# A nanobody against a plant SCP domain-containing protein

Target, an SCP domain-containing protein from Pentapetalae: MVWDANVAAYAQNYANERRGDCNLVHSSGGPYGENLAKGSGDFTGTAAVNSWVGEKASYDHNSNTCAQGAVCGHYTQVVWRNSVKLGCARVQCTNNGWWFVICSYSPRGNYVGQSPY

Starting nanobody: QVQLQESGGGVVGPGGSLRLACAFSGRDIDDYDLAWFRQTPGEERDFVAAIAGFDGYRSYGDFVEGRFTITRDNAKNTVNLQMNFLKPEDTADYYCAAVRGGDIDRDNFYWGQGTQVTVSS

In silico complex, binder last:
Amino acid sequence: MVWDANVAAYAQNYANERRGDCNLVHSSGGPYGENLAKGSGDFTGTAAVNSWVGEKASYDHNSNTCAQGAVCGHYTQVVWRNSVKLGCARVQCTNNGWWFVICSYSPRGNYVGQSPY
Amino acid sequence: QVQLQESGGGVVGPGGSLRLACAFSGRDIDDYDLAWFRQTPGEERDFVAAIAGFDGYRSYGDFVEGRFTITRDNAKNTVNLQMNFLKPEDTADYYCAAVRGGDIDRDNFYWGQGTQVTVSS
């Protein structure tokens, strides 16, 4: 997966849009896959990625399922084989001082009925 | 908020055809992946077909074997499943489902009430 300036610009613009409320609301249904995270204190981009990848513990690849009550969709997007471009942004929110992190992926992953790998 | 309503289920002989429809309302259909699943008593829901919101990409379960076609009509806010060459093993409750594009966690899916398809020998 390769950093792409256009995907990163999209992520940055959306992060700037969210600075006022820090809500984990996905951008409109555009062409990119999208992972969001927020956190207080020193919430880093690495912390966001670690949180998303940590969902692997709940994911069963053989059946392409997530454990009951768990969330796996951030992990499956991170590892989505056909997503080859990546761009991320991190901004500090003006309403509460938390950090908002977004990564955008092109092409999108997480098509219903398909496995990430 | 998202609401789904299936129709078109019924009884048909082997080799017959049915067309299922799903009316989508409450949100912009282009932002959602729409899908059909099916379920027999005592089993988990099996994936049948999906059509992605933004790009219209279609996916099918292996058992479909080219017999079913999913289509979407954005002007009517409907998704249809054309089912041809039906077999007794296609007998099930068929459910329309929707999820925001890119979100595959089943807890975030919206589901219809289901429509029964029976293929009697």

The site is mostly loops. Target residues R108 to Q114 meet all three CDRs and the nanobody framework, while target H26 to Y32 and the region around V71 supply further contacts. Numbering is sequential along each chain, without an antibody scheme. All structures and binding effects here come from computation rather than measurement. Each trial mutates the running best nanobody and is compared with it.

## CDR3 and the CDR1 salt bridge

For the R100E and D105L variant, predicted affinity falls sharply. In CDR3, R100 hydrogen-bonds to the backbone of target S27, while D105 rests on target V71 and bonds to the C72 backbone. Glutamate reverses a charge and leucine cannot form side-chain hydrogen bonds. The variant has no reliable modelled position, and either mutation could be responsible.

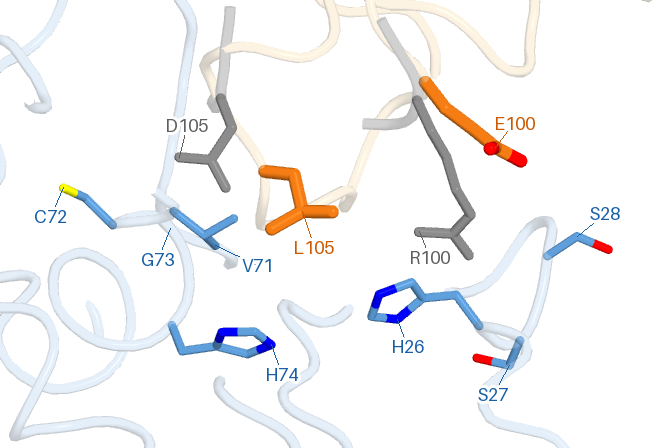
R100E and D105L near target S27, V71 and C72, with old side chains gray, new ones orange and target residues blue. Throughout, dashed lines are the polar contacts of just the one model drawn; the text goes by what most predictions agree on, which may be fewer bonds.

Our model suggests that D33R with R100I severely hinders recognition of the target. D33, in CDR1, forms a salt bridge with target R108 and touches V112. Arginine would set positive against positive, while isoleucine removes the polar side chain at 100. No convincing complex emerges.

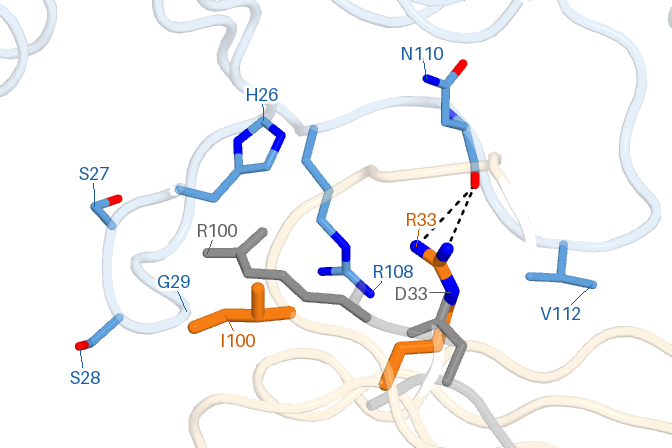
D33R and R100I near target S27, R108 and V112.

## CDR2 and the neighbouring loops

A52V with I104L is worth a look, because it impairs predicted binding. Valine keeps the CDR2 contact with target Y111, while leucine in CDR3 retains target N110 and trades T76 for V112. Binder R100 gains contact with target S28, but binder D55 stops packing on Y111 and binder S59 loses its bond to target Q114. Added bulk at 52 may displace CDR2.

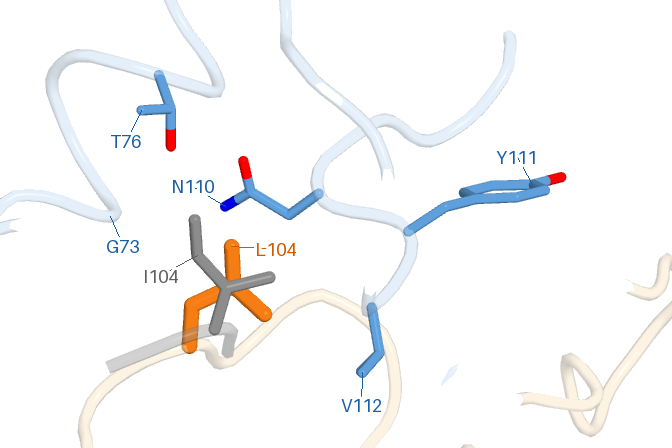
I104L near target T76, N110 and V112.

With F54Q and R106Y, predicted affinity stays about level. F54 in CDR2 covers target G30 and P31; glutamine lies against G29 instead, and binder D31 gains a hydrogen bond to target S28. Neither residue at CDR3 position 106 makes a lasting contact. An aromatic ring at 54 seems dispensable, and the starting design remains the running best.

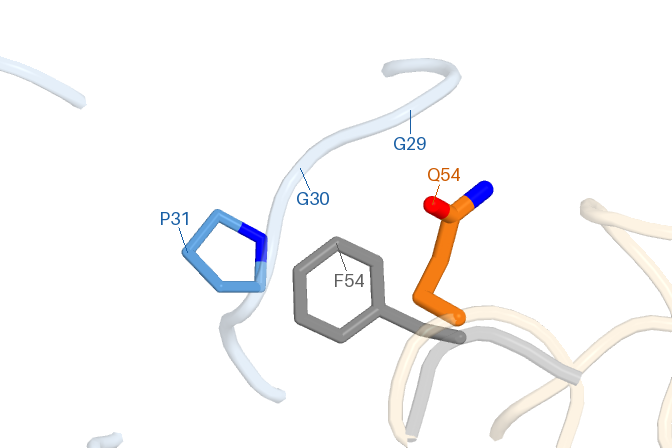
F54Q beside target G29, G30 and P31.

Modelling suggests that D33R with G101A greatly hinders recognition. G101 in CDR3 only grazes target R108, whereas D33 pairs with its charge. The variant cannot be placed confidently, and a second loss involving D33R points toward charge repulsion.

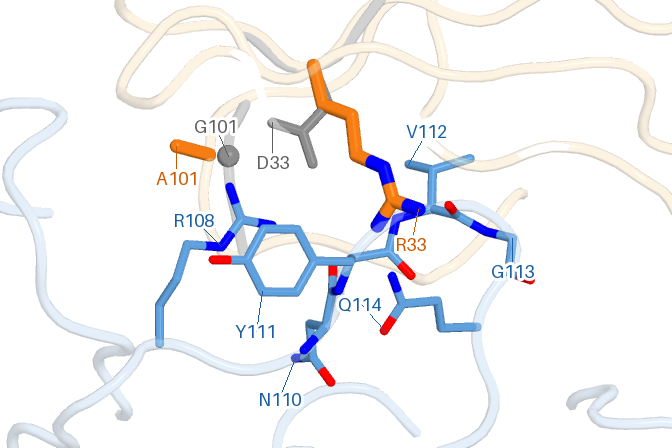
D33R and G101A near target R108 and V112, with the variant laid onto the earlier design's pose.

A52L with F54D deserves attention because it badly impairs predicted binding. Leucine may crowd target Y111, where alanine fits, and aspartate puts a charge against the nonpolar ring of target P31. Without a dependable model of the complex, both explanations remain tentative.

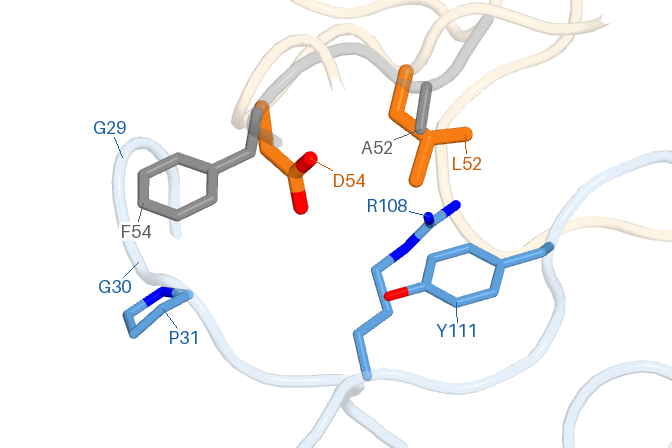
A52L and F54D near target Y111, G30 and P31.

For D55I with G102T, expected affinity drops steeply. D55 both packs and hydrogen-bonds with target Y111, and isoleucine could preserve only the packing. G102 in CDR3 bonds through its backbone to target N110, an arrangement that branched threonine might strain. No trustworthy pose is found.

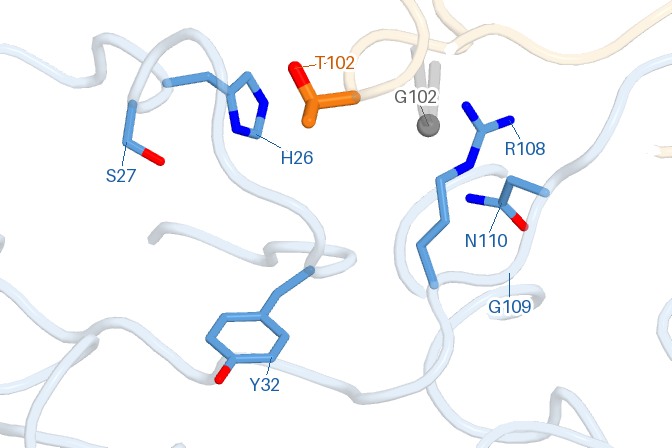
G102T near target H26, Y32 and N110.

## CDR3 and its surroundings

Our model suggests that D33F with D105M strongly hinders recognition. Two acids become hydrophobic, removing the groups that pair with target R108 and bond to the target C72 backbone. The variant's placement is uncertain, as with every replacement of D33 so far.

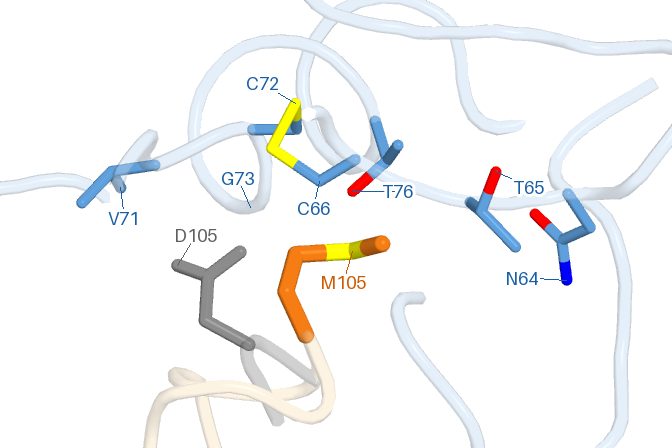
D105M near target V71 and C72.

G102Q with D107N merits a look, because it improves predicted binding. The pose shifts. Glutamine gives up glycine's bond to target N110, but packs against target H26 and E34 and bonds to the Y32 backbone. Binder I104 moves from target N110 to V71 and G73, forming a backbone-to-backbone bond with G73. D107 only brushes target G69, and N107 has no steady partner, so glutamine's reach is the likelier cause. Both mutations enter the running best.

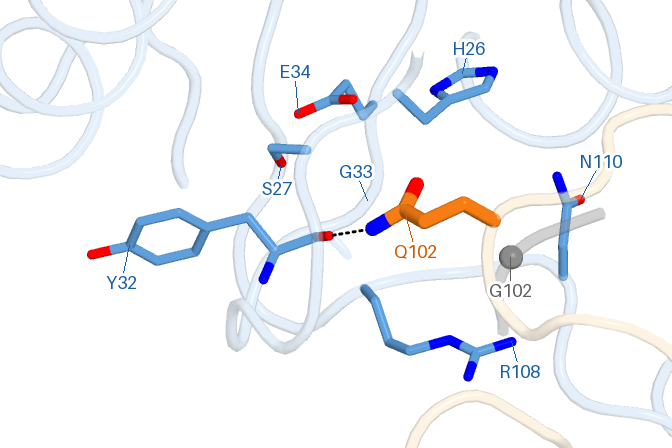
G102Q near target H26, Y32 and E34.

For the S59L and Q102S variant, computed affinity falls sharply. Leucine removes the CDR2 hydroxyl that bonds to target Q114, and serine is probably too short to span target H26, Y32 and E34. No credible pose remains to help separate these effects.

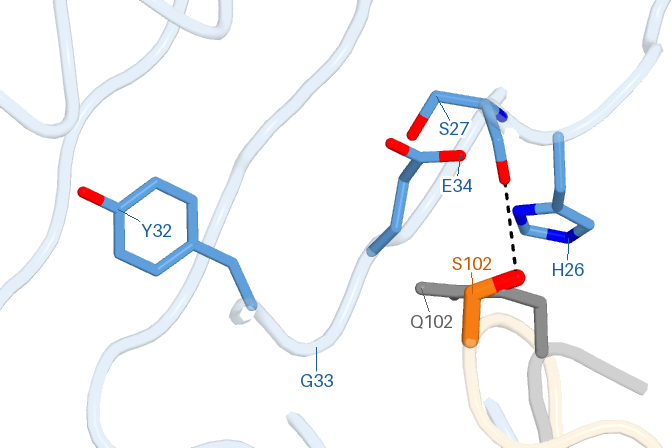
Q102S near target H26, Y32 and E34.

The model indicates that D105P with R106Y severely hinders recognition. In the running best, R106 now packs on target N110 and bonds to its backbone, despite the like charge of target R108 nearby. Tyrosine holds no contact. D105 grazes target V71, whereas proline grazes N110. Binder I104 loses its backbone bond to target G73, perhaps because rigid proline reshapes the loop.

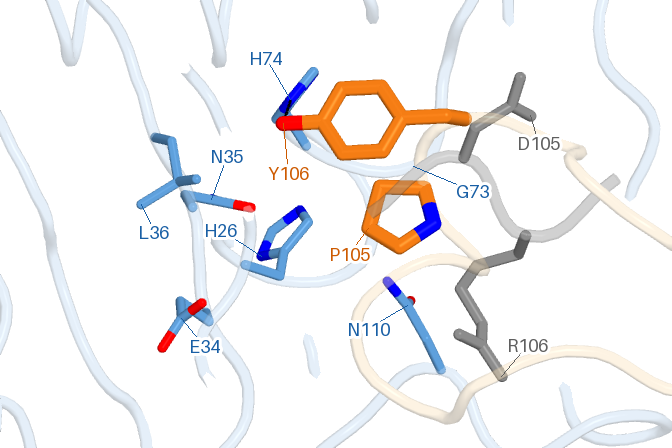
D105P and R106Y near target G73, H74 and N110, with the old binder laid onto the new pose.

## The two sides of the target's C-terminal loop

S59T with R106Y is instructive because it impairs predicted binding. Threonine keeps the bond to target Q114 and adds packing on G113 and Q114. Tyrosine, however, abandons target N110 and merely skims N64. Despite some gains elsewhere, binder I104 loses its contacts with target V71, G73 and H74.

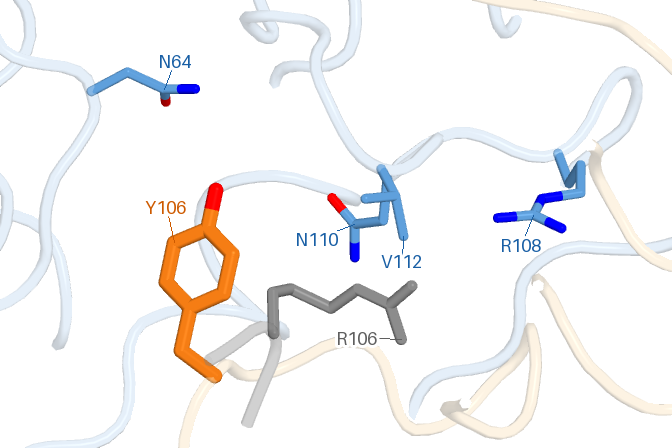
R106Y near target N64, R108 and N110.

With G101A and R106Y, predicted affinity falls. Alanine preserves the backbone bond that G101 now makes to target R108, but tyrosine again lacks a partner. Binder R100 gains bonds to target H26 and S27, while binder Q102 loses its bond to target Y32 and binder I104 lets go of target V71 and G73.

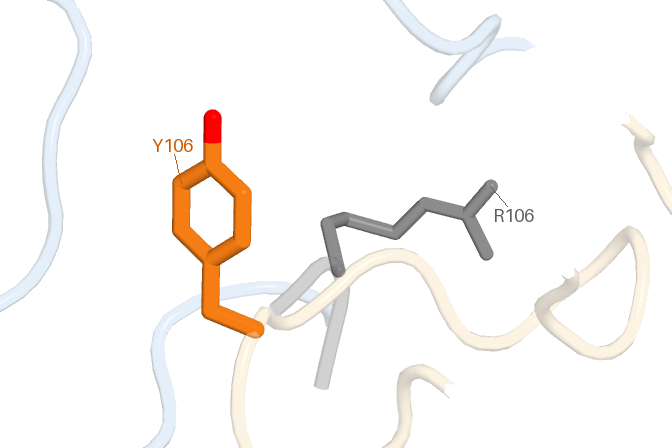
R106Y with the old binder laid onto the new pose and no target residue close enough to draw.

Our model suggests that S59T with G101A enhances recognition. Threonine again adds packing on target G113 and Q114 while keeping its hydrogen bond. Alanine only brushes target R108 here, and binder D105 settles onto target V71. Both mutations are carried forward. Each loses when paired with R106Y, which implicates that tyrosine: it seems tolerated only before the pose shift.

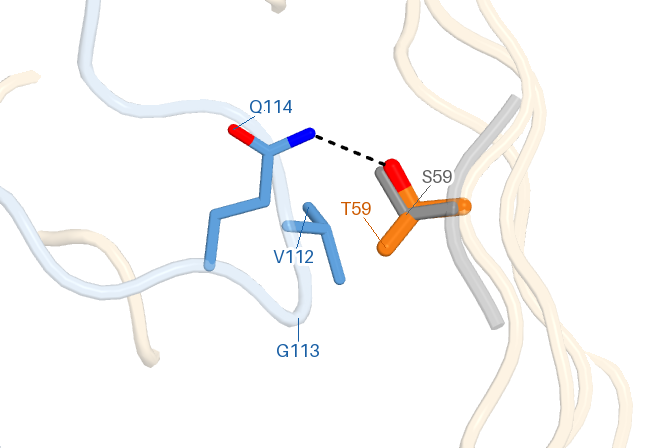
S59T beside target V112, G113 and Q114.

## The V112 contact and the edges of the site

A35V with I104S is worth examining, because it improves predicted binding. In CDR1, valine packs against target V112, which alanine scarcely reaches. Serine gives up isoleucine's contact with target V71, but keeps the G73 backbone bond, still packs on G73 and H74, and adds a hydrogen bond to H74. Either gain could matter, and both mutations join the running best.

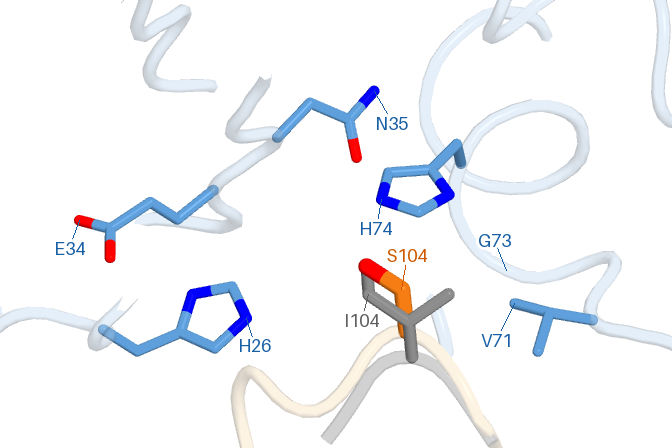
I104S near target V71, G73 and H74.

For F54K with D105M, predicted affinity falls steeply. Lysine exchanges packing on target G29 and P31 for a bond to the S28 backbone, while methionine retains contact with target V71. Binder R100 loses a bond to target S28, and binder S104 swaps its H74 bond for bonds to target E34 and N35. These changes do not readily explain so large a loss.

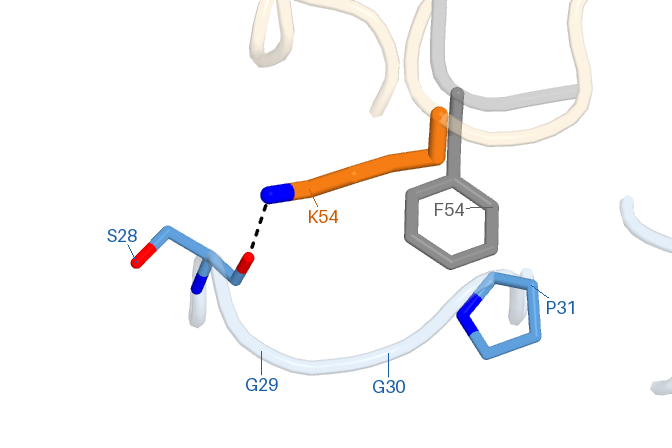
F54K near target S28, G29 and P31.

## What the target wants

The best design overall carries A35V, S59T, G101A, G102Q, I104S and D107N. It is predicted to bind far better than the start, with a confidently modelled interface.

Its sequence is: QVQLQESGGGVVGPGGSLRLACAFSGRDIDDYDLVWFRQTPGEERDFVAAIAGFDGYRTYGDFVEGRFTITRDNAKNTVNLQMNFLKPEDTADYYCAAVRAQDSDRNNFYWGQGTQVTVSS

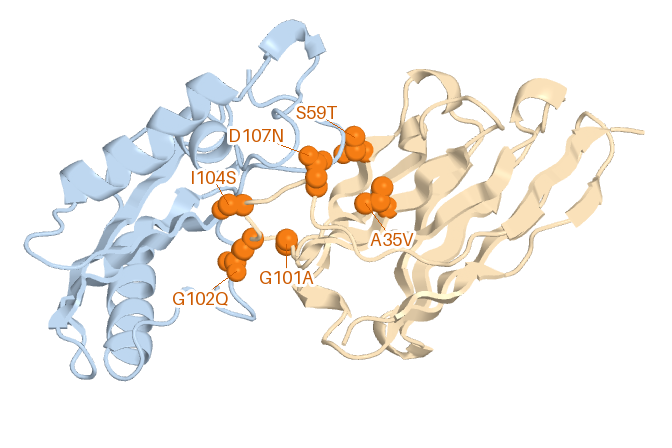
The final complex, with the target pale blue, the binder pale orange and side chains that differ from the start shown as orange spheres.

The predictions favor an acid at binder position 33 opposite target R108, and hydrophobic packing around target V112 from binder V35, F47, A50 and F109. Against target Y111, they favor a small residue at binder 52, alongside D55 and Y57. Threonine at binder 59 offers target Q114 both packing and a hydrogen bond.

In CDR3, they favor R100 and a long, polar Q102 against the target's H26 loop, a small hydroxyl-bearing residue at 104 beside target H74, aspartate at 105, and R106 against target N110.

The predictions discourage replacing binder D33 or R100, enlarging 52, putting a charge at 54, placing nonpolar residues at 105, or using tyrosine at 106 in the shifted pose. Because mutations come in pairs, these single-position preferences remain inferences.